Substitutions in a minibinder designed against a HicB family antitoxin

The target was a type II toxin-antitoxin system HicB family antitoxin from Spirosomataceae, possibly a single domain of the protein.

Target sequence: MDNRTYRVVISKDSEGGYIADIPTLKHCVSYGETIEEAMQNIKEALEGVLIVREEEGLSIPDDSNVLEYSISVPSTLLMHSANSLTTA

Starting minibinder, 91 residues: MKRLRVKIEAKKESDVFRVLLNVREKLEELVKKRFPNAKKALIEAKVKYYDGDEEEPRYFRYLFNNGKVSAPWYVEELDPEEFEGVEVVEQ

Structure prediction before any mutation:
């Protein structure tokens, strides 16, 4: 009830490992060699960011009012080609 | 809150987060030595890496809290002149 909720986005780093970020808090970004490590590290980073923002009198938004959806489109929309791949 | 400012060097940009995570035990020791009675401290790191044509340092923060240094997070717009004289050796 009194919790703050944040979305975490994890993407694979091109050099190996995983990057975790919290879009609602600019620059709240961390890293781990595994997804589990990245999640632990972003949690620690988040706690630090919140403490520092509070002490600096900065806004502390969260994701309690955020709805998130994913939309998929066929790749053929990009070129509209008769050569589109056949699905299995 | 007490602030400790350090310079950290990495060989490659791709190594920056790994270096930042690996030096946390040394940063913990530095905070305890510099501020022996502090329960909290902010560690601000200026990171330079060797493989760039132009020096474009990156800035990160850690929170030291009750004897433990957190994972770092990225920071923009720190004053680069405040980081002279303190250096942490890359592992």
């Amino acid at each position: 009830m009194d919790n703050r909720t944040y979305r975490v986005v994890i993407s694979k780093d091109s050099e190996g490992g995983y990057i975790a970020d919290i879009p609602t808090l600019k620059h709240c970004v961390s890293y781990g060699e595994t997804i589990e490590e990245a999640m632990q590290n972003i949690k620690e980073a988040l706690e630090g960011v919140l403490i520092v923002r509070e002490e600096e009198g900065l806004s502390i938004p969260d994701d309690s009012n955020v709805l998130e959806y994913s939309i998929s489109v066929p790749s053929t929309l990009l070129m509209h080609s008769a050569n589109s791949l056949t699905t299995a | 809150m007490k602030r400790l400012r350090v310079k950290i060097e990495a060989k490659k940009e791709s190594d920056v987060f790994r270096v930042l995570l690996n030096v946390r035990e040394k940063l913990e020791e530095l905070v305890k030595k510099r501020f022996p009675n502090a329960k909290k401290a902010l560690i601000e790191a200026k990171v330079k890496y060797y493989d760039g044509d132009e020096e474009e340092p990156r800035y990160f923060r850690y929170l030291f809290n009750n004897g433990k240094v957190s994972a770092p997070w990225y920071v923009e717009e720190l004053d680069p002149e405040e980081f002279e004289g303190v250096e942490v050796v890359e592992q």

The site combined a helical face, running from E37 to E56, with neighboring strands bearing I19, V29, S30 and Y31, and loop residues including E15, H27 and E33. Glutamates bordered a largely nonpolar patch formed by A45, G48, V49, I51 and V52. All structures and effects on binding described here were computed, and none was measured. Each mutant was made from the template, the best design up to that point, and compared with it.

The V69->K, P72->W mutant was predicted to bind worse than the starting design. Both original loop residues had only grazed the target. K69 formed a salt bridge with target E33, and W72 packed against target S30, E44 and A45, but the binder sat differently, so the new contacts may have cost it its original fit.

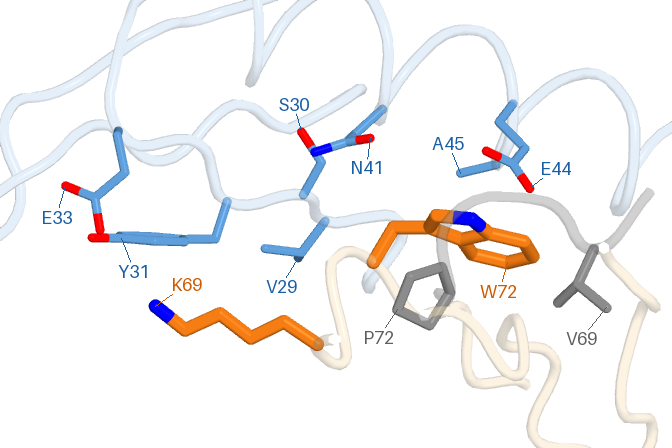
P72->W and V69->K near target S30, E33, E44 and A45, with old side chains in gray, new ones in orange and target residues in blue. Dashes in these pictures mark polar contacts in a single prediction; the discussion ignores those that don't recur across predictions.

R3->K, in the binder's first strand, left the score essentially unchanged. The arginine's salt bridge with target E56 disappeared, as did a backbone hydrogen bond from binder Y74 to target H27. Neither appeared essential in this template.

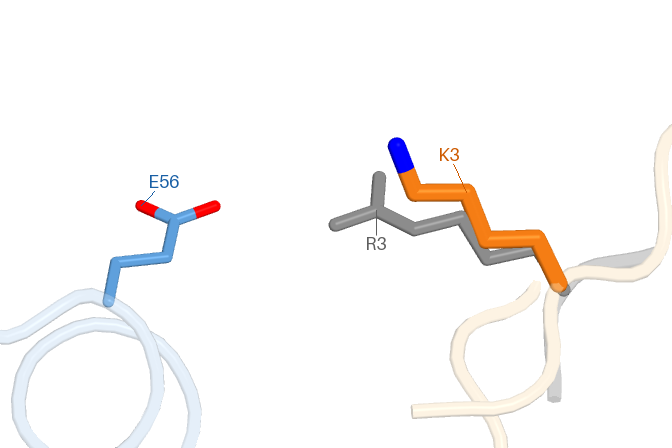
R3->K beside target E56.

The loop substitutions S70->T and E76->R were together neutral in the calculation. Threonine lay against target E44 as serine had. R76 still rested on target H27 but lacked the glutamate's hydrogen bond to it and salt bridge with target K26. New backbone hydrogen bonds to target V29 and S30 may have offset these and other losses.

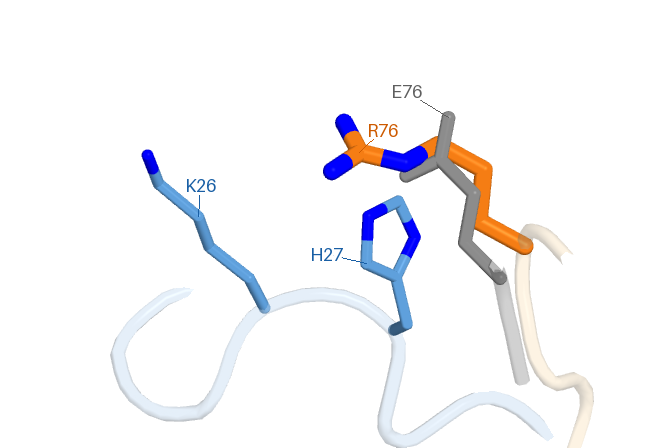
E76->R beside target K26 and H27.

The calculation strongly disfavored F17->K with L63->N, and yielded no reliable binding mode. F17, in the binder's first helix, had covered target V29, S30 and Y31, while L63, in its third strand, had met target G48 and I51. Polar replacements probably weakened hydrophobic packing, although their separate effects were unknown.

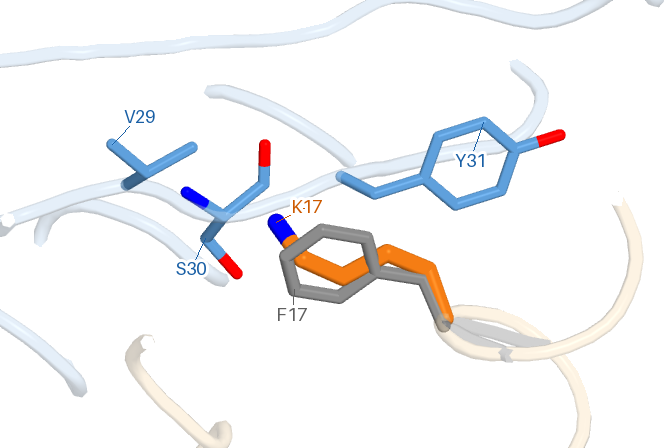
F17->K near target V29, S30 and Y31, with the mutant superimposed on the template's pose.

S70->F with V88->E was superior by the score and became the template. F70 lay against target E44, as serine had, but offered a larger packing surface. Loop position 88 made no lasting target contact in either form, and binder K12 gained a salt bridge with target E15. The gain could not be assigned to either substitution alone.

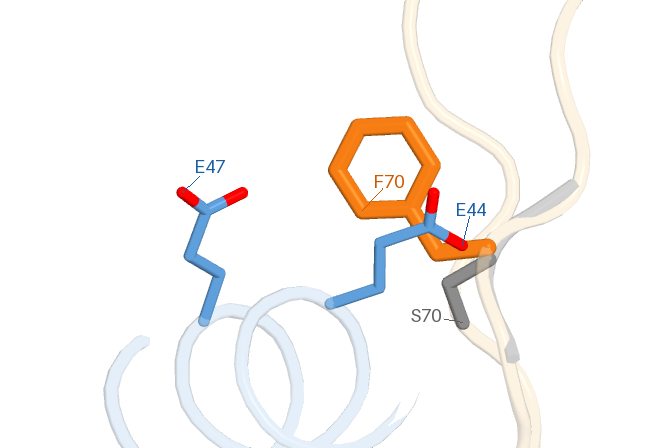
S70->F beside target E44 and E47.

F17->W was predicted to bind better and was carried forward. Tryptophan kept the contacts with target V29, S30 and Y31 and also reached I19, suggesting that its larger ring covered the strands more fully. Binder P72 and Y74 gained backbone hydrogen bonds to target S30 and V29, respectively, while the Y74 bond to H27 and the K12 salt bridge were lost.

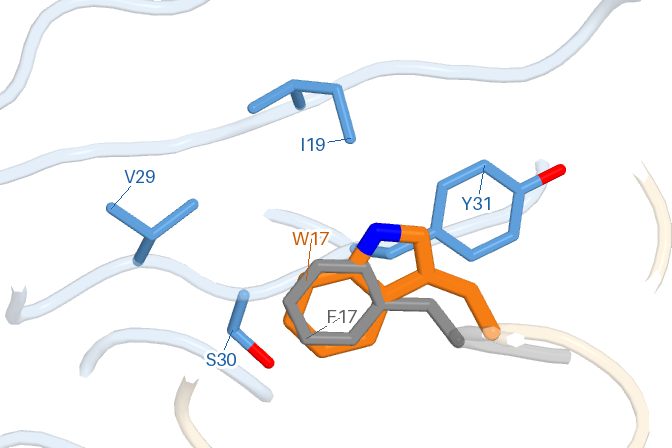
F17->W against target I19, V29, S30 and Y31.

E76->S proved inferior by the score. The glutamate had paired with target K26 and both packed against and hydrogen-bonded to H27. Serine held no persistent contact, and the binder shifted. Because arginine had been tolerated here alongside S70->T, the loss of packing on H27 seemed a likelier cause than the loss of charge.

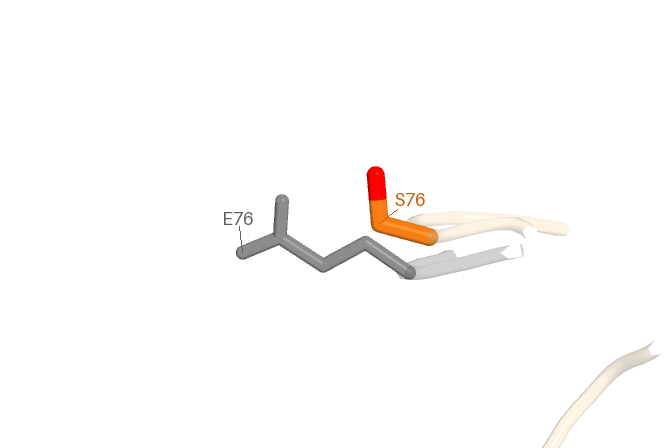
E76->S, with the template superimposed on the mutant's pose and no target residue near enough to show.

The calculation disfavored R61->K with L63->F, both in the third strand. R61 had by then only brushed target V52 and E56, and lysine made no stable contact. F63 met target G48 and I51 just as leucine had. These small differences did not clearly explain the decline.

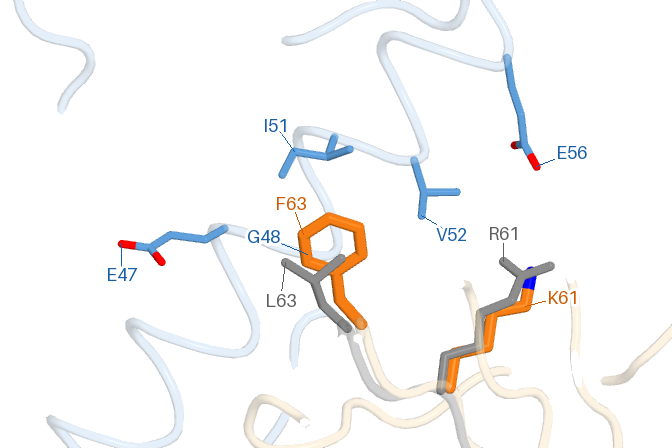
L63->F and R61->K facing target E47, G48, I51, V52 and E56.

W17->K with K68->H was predicted to bind much worse, and the complex could not be modelled with confidence. The substitutions removed the ring covering target I19, V29, S30 and Y31, along with the loop lysine that had paired with target E44. Lysine at position 17 had again accompanied a severe decline, though never on its own.

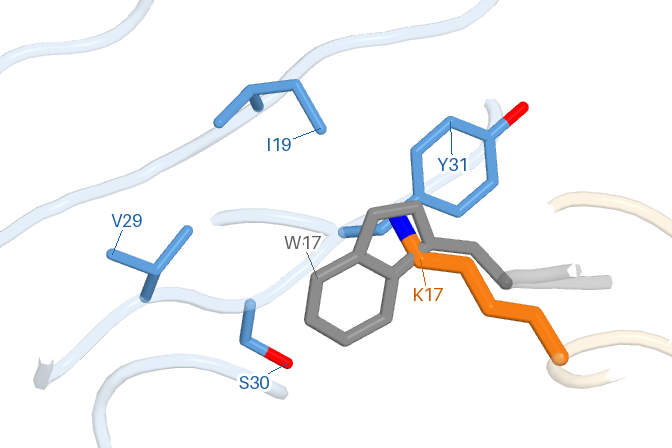
W17->K near target I19, V29, S30 and Y31, with the mutant superimposed on the template's pose.

R3->V with R61->N was inferior by the score. Neither new strand residue engaged the target, so the R3 salt bridge with target E56 was gone, and binder L42 also left target V52. Since R3->K had lost that bridge harmlessly, the reduced positive charge near the acidic helix or the lost packing may have mattered more.

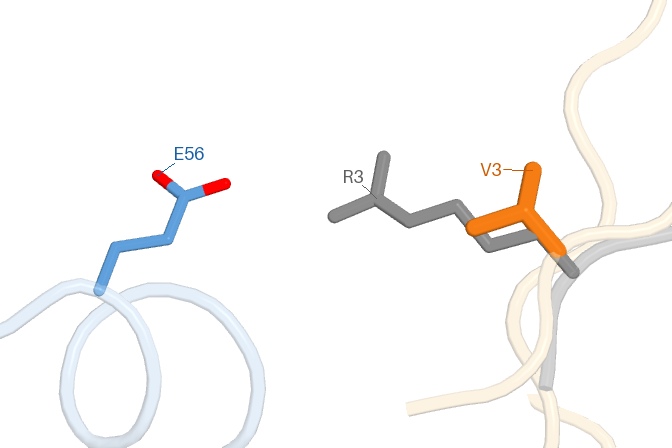
R3->V beside target E56.

Predicted binding fell sharply with W17->F and E88->I. Phenylalanine retained target V29, S30 and Y31 but no longer reached I19. Binder L42, A71 and P72 also lost contacts, while S14 and Y74 gained hydrogen bonds. This agreed with the earlier preference for tryptophan, although position 88, still without lasting target contact, could have contributed indirectly.

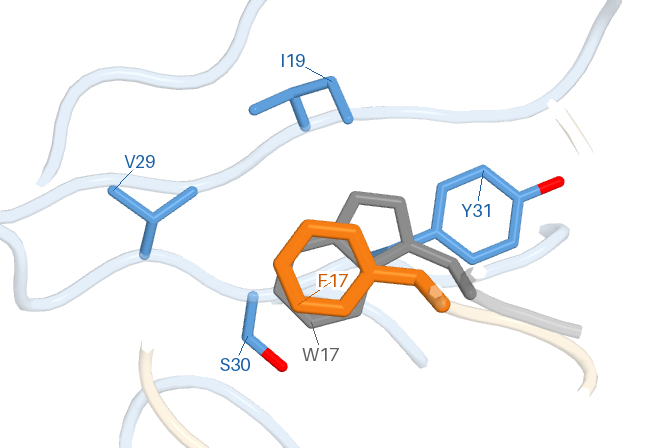
W17->F against target I19, V29, S30 and Y31.

L42->Y with E76->R was far inferior by the score. In the second strand, tyrosine kept the leucine's contact with target V52 and added packing and a hydrogen bond to E55, while R76 retained only packing on target H27. Binder M1 and R3 lost their hold on target E55 and E56, and Y74 lost its backbone bond to V29. The bulky tyrosine may have displaced its neighbors, but it was not tested alone.

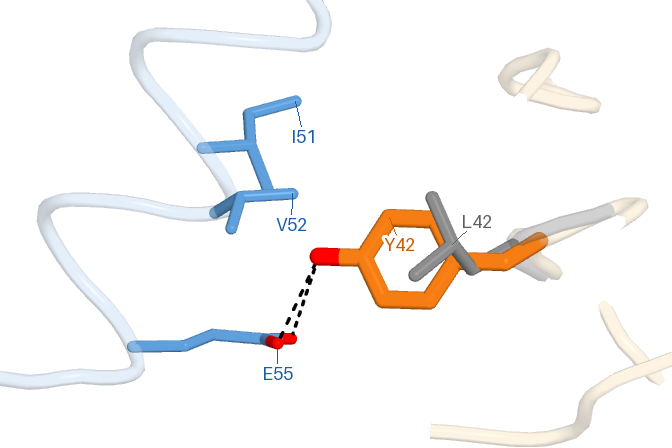
L42->Y near target I51, V52 and E55.

A71->R was heavily disfavored by the calculation, which gave no dependable placement of the binder. This loop alanine had nestled against target N41 and E44, with a backbone hydrogen bond to E44. Although arginine complemented the nearby acids in charge, there was probably too little room for it.

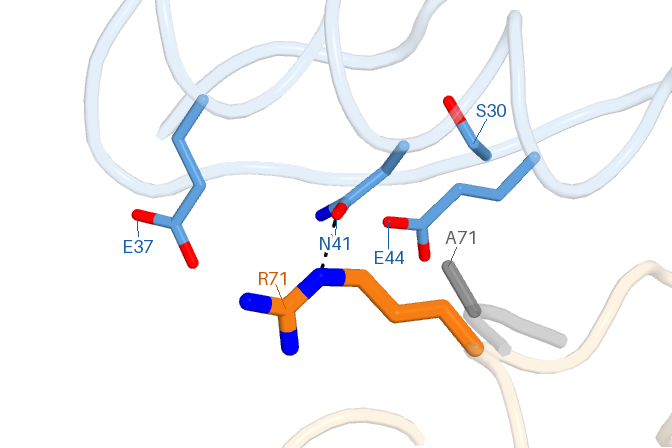
A71->R among target S30, E37, N41 and E44.

The K40->L, E76->P mutant was predicted to bind better and replaced the template. In the second strand, leucine packed against target I51, a nonpolar partner that lysine had scarcely reached. Proline kept the packing on target H27 without the glutamate's polar bonds and may have stiffened the loop. Binder L63 gained contact with target E47, while Y74 left H27. Either substitution, or both, could have supplied the benefit.

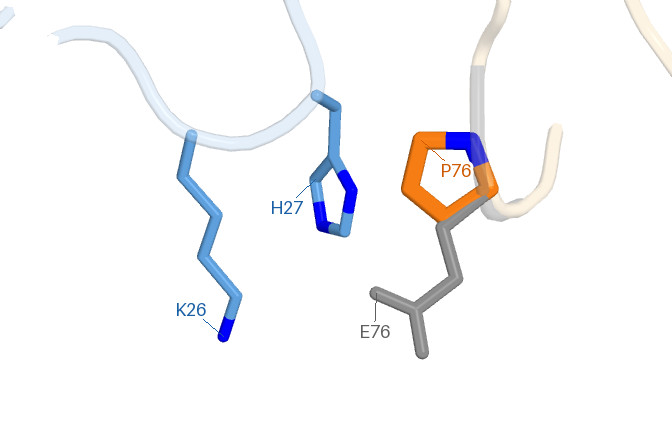
E76->P beside target K26 and H27.

P72->T with W73->I scored far below the template and produced no credible complex. The P72 backbone had hydrogen-bonded to target S30, and W73 had lain across target A45, G48 and V49. The small alanine and glycine presumably left room for a broad ring that isoleucine could not replace, though losing the rigid proline may also have hurt.

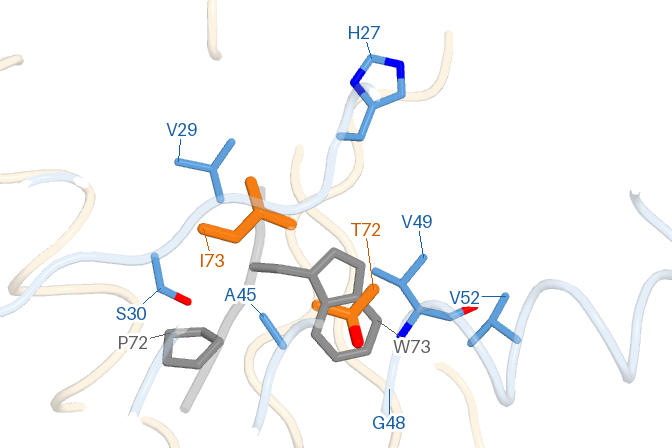
W73->I and P72->T near target V29, S30, A45, G48 and V49.

R18->N with K68->R was predicted to bind far worse. From the first helix, R18 had hydrogen-bonded to target Y31 and the backbone of E15 and G16, and had formed a salt bridge with E33. The shorter, neutral asparagine kept none of these. The binder changed position, and residue 68 exchanged target E44 for D13 and Y31. Loss of the R18 network was a plausible cause, but was not isolated.

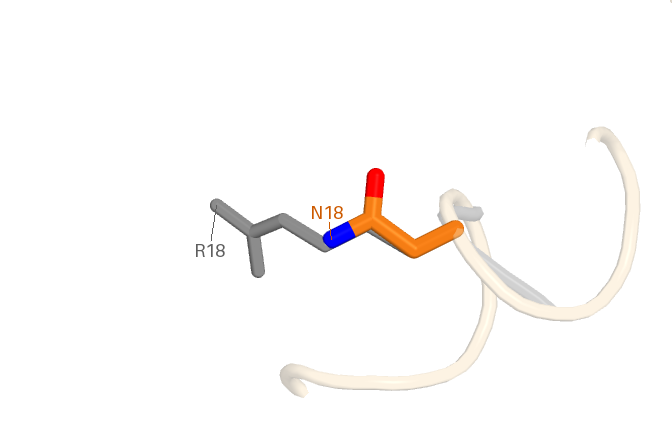
R18->N, with the template superimposed on the mutant's pose and no target residue near enough to show.

The best design carried F17->W, K40->L, S70->F, E76->P and V88->E. It was predicted to bind far better than the starting design, and its interface was modelled with confidence.

Final sequence: MKRLRVKIEAKKESDVWRVLLNVREKLEELVKKRFPNAKLALIEAKVKYYDGDEEEPRYFRYLFNNGKVFAPWYVPELDPEEFEGVEEVEQ

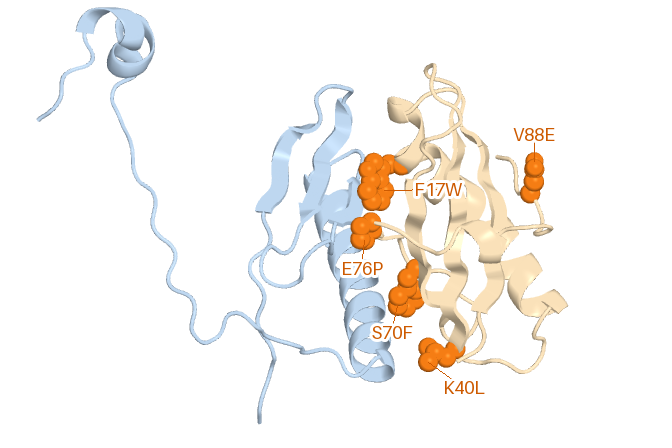
The final complex, with the target in pale blue, the binder in pale orange and side chains differing from the start as orange spheres.

Overall, the predictions favored broad nonpolar packing bordered by positive charges. The clearest preference was for tryptophan at binder position 17, over the target's strands. The favored design covered the target's helix with aromatic F70 and W73 and with leucines at 40, 42 and 63, while R3, R18 and K68 paired with target E55, E33 and E44, respectively. Its loop kept a small A71 against the helix, backbone bonds from P72 and Y74 to the target's strand, and a residue at 76 able to pack on target H27, with no need for negative charge. Several of these preferences rested only on paired substitutions.

The calculations argued against arginine at 71 and serine at 76. They also disfavored mutants that included lysine at 17, asparagine at 18 or 63, isoleucine at 73, or larger rings at 42, 63 or 72. Added contacts did not ensure better predicted binding when the binder shifted or existing contacts were lost.